User: The target is a secreted protein from Pseudomonadota.

Target sequence: MQRQSRLLMGGLAIAGLLVSPALRAQDISSLPLPLQDKIAVAKEACAEFDGGEFALGWGAIERVDLDGDLVADWVLNESGFACSSAVSVYGGTGGNMSHFLVDGQVSSLLNQGWEVVSHGRYRVVLANVHGSQCDGINPTPCVTSSVWDGEAKEWRSASADWE

Starting binder: MKFKSKVEKDEEFEELLKELPKIIEEAIEEFLKSKKKKGIQISRFKTPKKIFLVIILLEKDKKGEIKIIPFIIAFKRKENLNQ

Expert: All structures and binding outcomes discussed here come from a structure prediction model, not from measurements.

User: What does Glu59Lys do to the binder?

Expert: Predicted affinity rises sharply. Glu59, on the binder's second strand, only grazes the target's Trp162, whereas lysine lies against it. Lysine's long, positively charged side chain probably suits both this aromatic ring and its acidic neighbours, Asp161 and Glu163. This mutant becomes the best design so far.

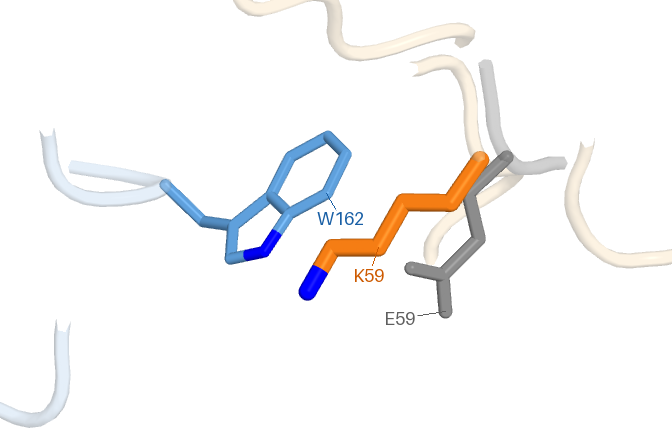
Glu59Lys is shown beside Trp162, with the old side chain gray, the new one orange and the target residue blue. Each close-up shows one of several predicted models, with close polar atoms joined by dashes; the text counts only contacts that most of the models share.

User: What if Ile73Val and Ala74Ile are added?

Expert: The mutant is predicted to bind far more weakly, so neither is kept. On the third strand, valine still meets the target's Val147 and Arg156, and position 74 stays peripheral. Elsewhere, the binder's Met1 and Phe3 lose the target's Leu109, and Met1 also loses Phe100. The binder's N-terminal loop may be loosening, though either mutation could be responsible.

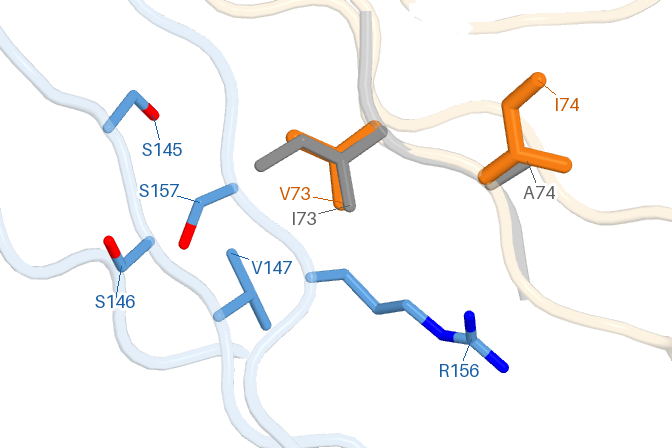
Ile73Val and Ala74Ile appear with target residues including Val147 and Arg156.

User: How about Phe3Ile with Arg44Glu?

Expert: This is expected to be a stronger binder, and both mutations carry forward. In the N-terminal loop, isoleucine retains phenylalanine's contact with the target's Leu109 and adds Gln133 and Thr144. On the first strand, glutamate gives up arginine's contact with the target's His119 but stays against Tyr122 and now hydrogen-bonds to it. Either change could explain the gain.

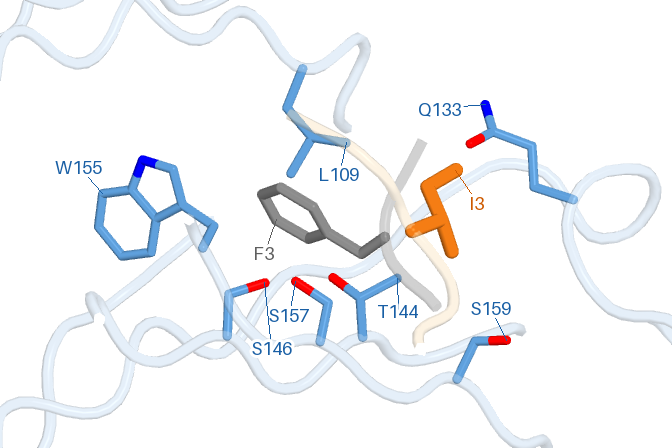
Phe3Ile is shown among target residues including Leu109, Gln133 and Thr144.

User: And Met1Gln with Lys59Phe?

Expert: Predicted affinity falls, and both are dropped. The binder's Met1 nestles among the target's Phe100, Ser107, Leu109 and Trp155, with a backbone hydrogen bond to Ser108. Glutamine finds no lasting contact, plausibly because its amide suits this largely hydrophobic patch poorly. Phe59 still rests on the target's Trp162, though losing the positive charge may also matter.

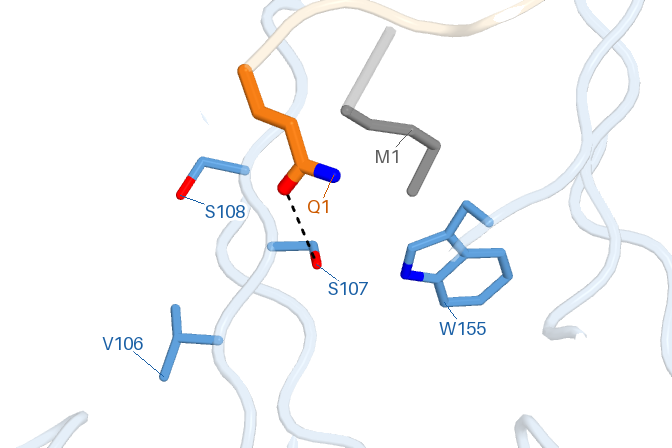
Met1Gln is shown with target residues including Ser107, Ser108 and Trp155, the old binder overlaid on the new pose.

User: What happens with Ile42His and Ile55Met?

Expert: The pair is predicted to bind much worse, so both isoleucines stay. Position 42, on the first strand, still touches the target's Val117 and His119, and position 55, on the second, still touches Val124. The binder's Phe75 loses the target's Arg156, but the contacts hardly explain so large a drop. Isoleucine's preference for strands may play a part.

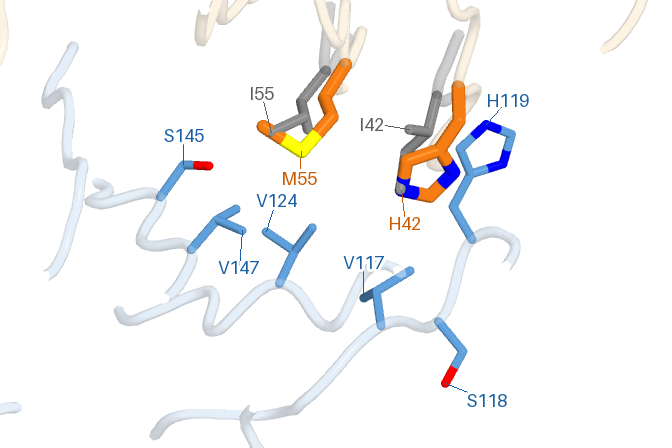
Ile42His and Ile55Met appear with target residues including Val117, His119 and Val124.

User: What about Ile40Val and Ile68Phe?

Expert: This mutant is predicted to bind more tightly and becomes the best design so far. On the first strand, the smaller valine keeps isoleucine's hydrophobic contacts with the target's Val117 and Leu126. Position 68, on the third, only brushes the target's Trp162 either way. The binder's Ile73 gains the target's Ser157, while Phe75 loses Tyr122. These shifts do not reveal which mutation helps.

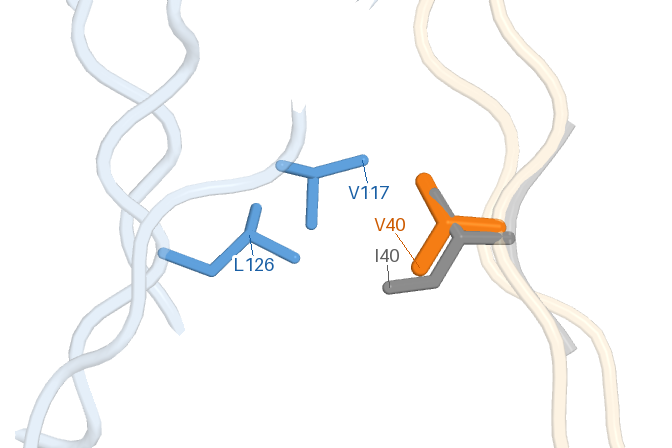
Ile40Val is shown with the target's Val117 and Leu126.

User: How does Ser5Lys fare alongside the reversal Phe68Ile?

Expert: It is expected to be a weaker binder, so Ser5 and Phe68 remain. Ser5, in the binder's N-terminal loop, hydrogen-bonds to the backbone of the target's Ser157 through both its own backbone and its hydroxyl. Lysine makes no stable contact, and the binder's Lys2 also loses its bond to Ser157. Position 68 remains marginal, so the lost bonds seem the likelier cause.

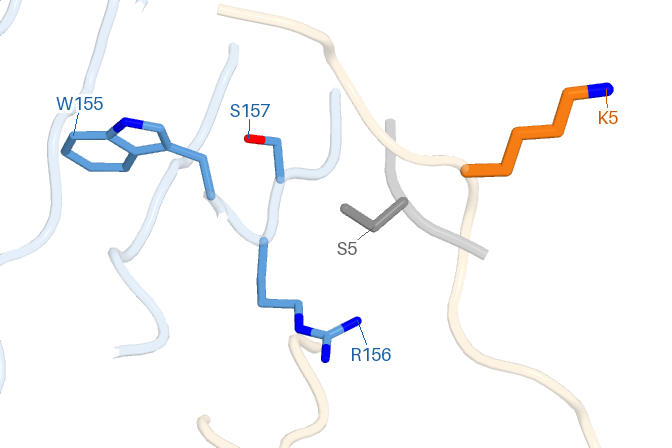
Ser5Lys appears with the target's Trp155, Arg156 and Ser157.

User: And Ser5Leu alone?

Expert: Predicted affinity falls steeply, and serine is retained. Leucine loses the bonds to the target's Ser157, the binder shifts position, and its Met1 parts from the target's Phe100, Ser107 and Ser108. Together with the lysine mutant, this suggests that a small hydrogen-bonding side chain here holds the loop in place.

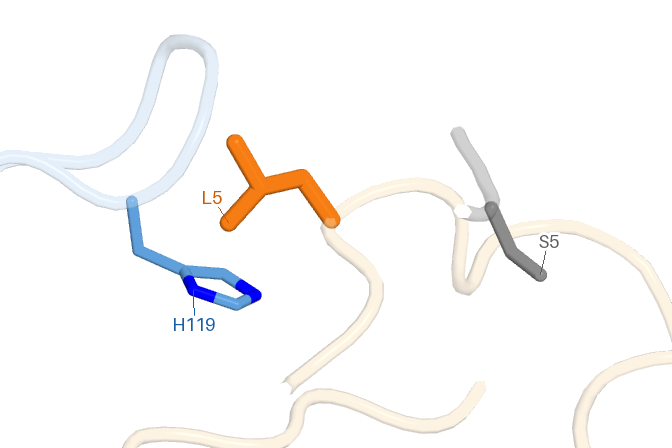
Ser5Leu is shown with the target's His119, the old binder overlaid on the new pose.

User: What do Lys67Met and Ile69Phe do?

Expert: The mutant is predicted to bind worse and is set aside. Both third-strand positions still touch the target's Trp162, and position 69 keeps Ala160 too, so the contacts do not explain the result. Lost charge near the target's acidic end, or added bulk, might contribute.

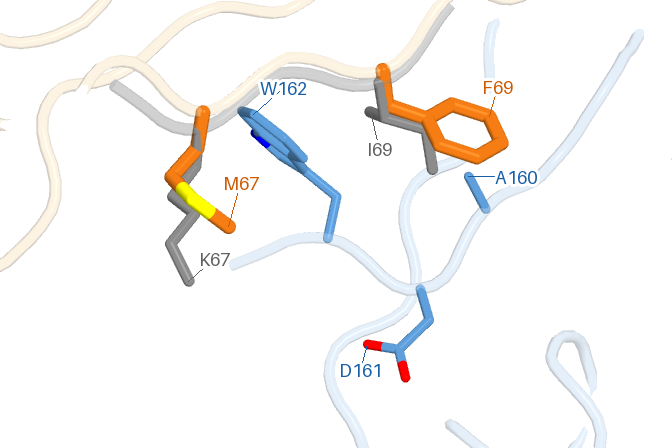
Lys67Met and Ile69Phe appear with the target's Ala160, Asp161 and Trp162.

User: How about Leu57Tyr with Phe75Lys?

Expert: A much weaker binder is expected, so neither is adopted. On the second strand, tyrosine keeps leucine's contacts with the target's Leu126, Val143 and Trp162. On the third, Phe75 spans the target's Val147, Asp149 and Arg156, but lysine reaches only Asp149. The binder's Met1, Val40 and Ile42 also lose hydrophobic contacts. New salt bridges, from its Lys38 and Glu44 to the target's Glu115 and Arg121 respectively, apparently cannot compensate.

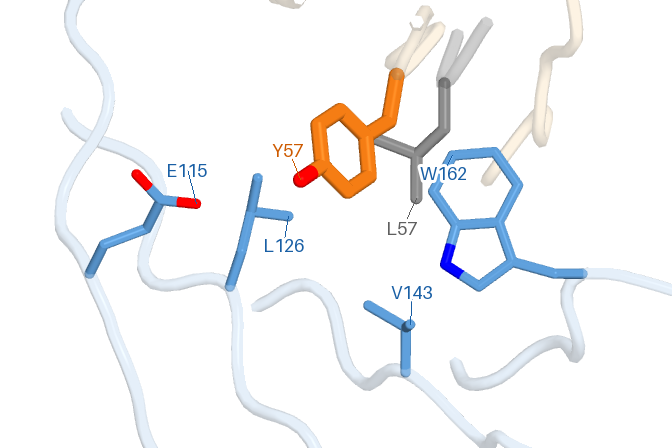
Leu57Tyr is shown with the target's Glu115, Leu126, Val143 and Trp162.

User: What about Lys2Thr and Lys67Leu?

Expert: Predicted affinity falls, and both lysines stay. Threonine loses the hydrogen bond from Lys2's backbone to the target's Ser157, while the neighbouring Met1 and Ile3 shed contacts. Leu67 still touches the target's Trp162 but, like methionine there, lacks a charge. Either the looser loop or the missing charge could matter.

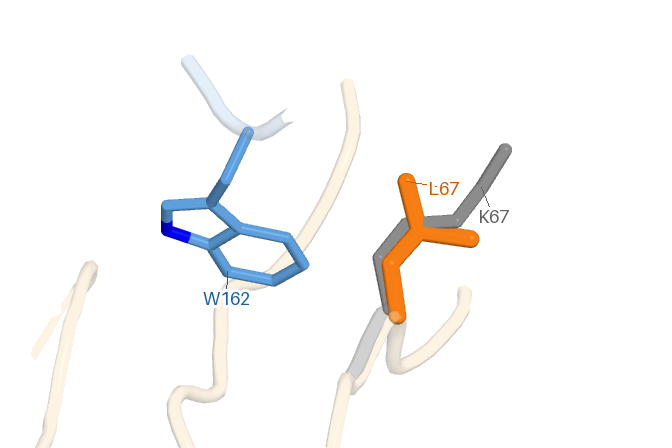
Lys67Leu appears beside the target's Trp162.

User: And Val40His with Glu44Trp?

Expert: This mutant is predicted to bind more weakly and is not kept. Histidine holds the target's Val117 but loses Leu126, perhaps being too polar for that surface. Tryptophan lies against the target's Tyr122 without glutamate's hydrogen bond. Each mutation removes an interaction, so their effects cannot be separated.

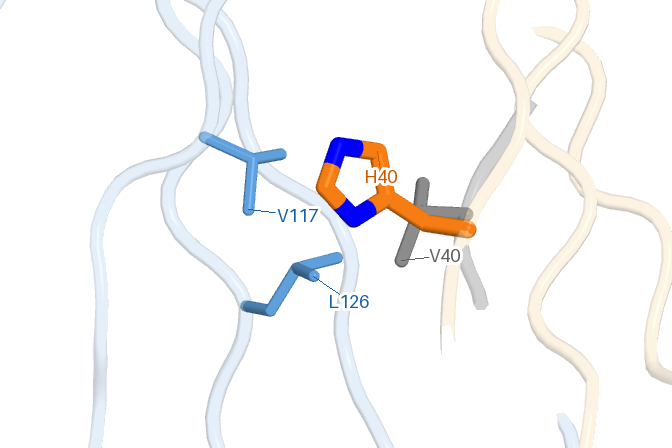
Val40His is shown with the target's Val117 and Leu126.

User: What comes of Glu44Asp and Leu57Lys?

Expert: The pair is predicted to bind worse, leaving the best design so far unchanged. The shorter aspartate leaves the target's Tyr122 and hydrogen-bonds to His119. Lysine keeps the target's Val143 and Trp162 but trades Leu126 for a salt bridge to Glu115. Despite added contacts along the binder's strands, its Met1 loses much of its hold. Placing a charge on the hydrophobic surface under position 57 may also be costly.

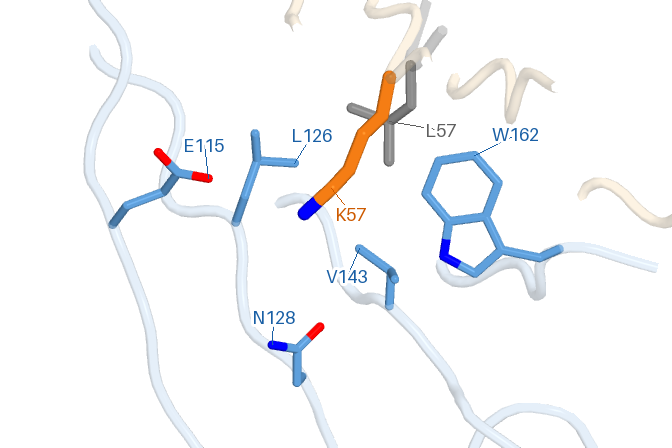
Leu57Lys appears with target residues including Glu115, Leu126, Val143 and Trp162.

User: How do Met1Ile and Leu58Met fare?

Expert: They are expected to give a weaker binder, so both are dropped. Isoleucine keeps none of Met1's contacts around the target's Phe100 and Trp155, and the binder's Lys2 and Ile3 lose contacts too. Position 58, on the second strand, only skims the target's Trp162 before and after. Since glutamine also disengages at position 1, that site probably favors a side chain both flexible and hydrophobic.

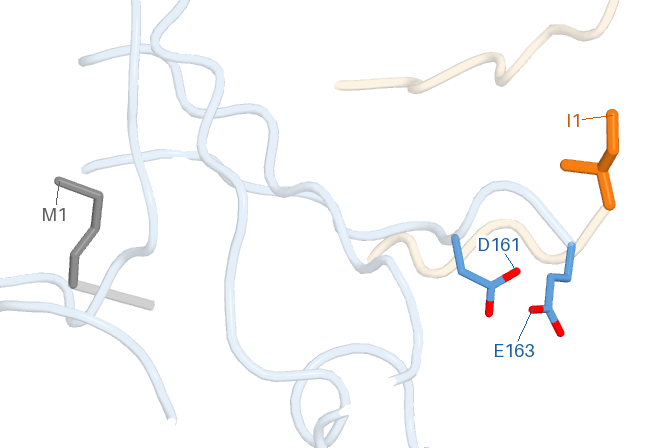
Met1Ile is shown with the target's Asp161 and Glu163, the old binder overlaid on the new pose.

User: What about Lys4Ile with Phe68Leu?

Expert: Predicted affinity falls, and neither carries forward. Isoleucine settles against the target's Ser159, which lysine hardly reaches, while position 68 stays peripheral. The binder's Leu53 gains the target's Val147, but its Lys2 and Ser5 lose backbone hydrogen bonds to the target's Ser157, and Ile3 loses Gln133. The new loop contact may come at its neighbours' expense, though Phe68Leu could contribute.

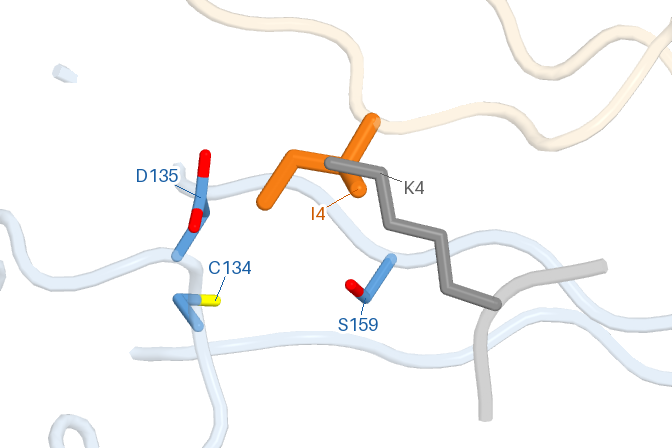
Lys4Ile is shown with the target's Cys134, Asp135 and Ser159, the old binder overlaid on the new pose.

User: Which design is best overall?

Expert: The one combining Glu59Lys, Phe3Ile, Arg44Glu, Ile40Val and Ile68Phe, which is predicted to bind far more tightly than the starting binder.

Its sequence: MKIKSKVEKDEEFEELLKELPKIIEEAIEEFLKSKKKKGVQISEFKTPKKIFLVIILLKKDKKGEIKFIPFIIAFKRKENLNQ

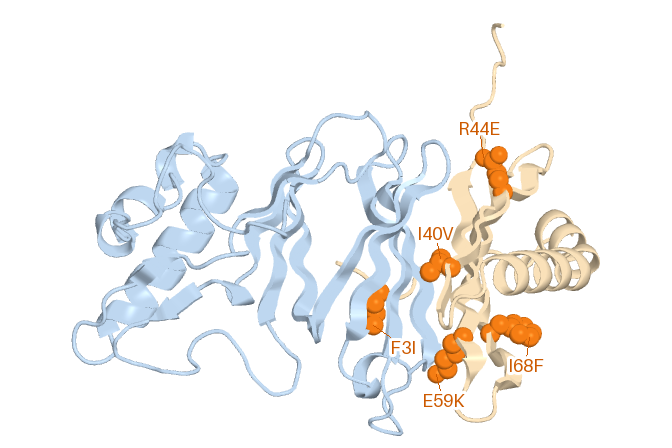
The whole complex is shown with the target pale blue, the binder pale orange and side chains that differ from the start as orange spheres.

User: What does this target want from a binder?

Expert: The predictions favor a hydrophobic face laid across the target's strands. The binder's aliphatic Val40, Ile42, Ile55 and Leu57 cover the target's Val117, Val124, Leu126 and Val143, while its Ile69, Phe71, Ile73 and Phe75 cover the surface from the target's Ala160 to Val147.

At the edges, they favor lysine at binder position 59, which meets the target's Trp162 and hydrogen-bonds to the backbone of Glu163. This is the only gain traced to a single mutation. With less certainty, they favor the binder's Lys67 beside Trp162 and its Glu44 bonded to the target's Tyr122.

In the binder's N-terminal loop, they favor flexible, hydrophobic Met1 against the target's Phe100 and Trp155, Ile3 against Gln133 and Thr144, and small, polar Ser5 bonded to Ser157. They argue against enlarging Ser5, replacing Met1, or putting polar or charged side chains on the hydrophobic face, even when new salt bridges form.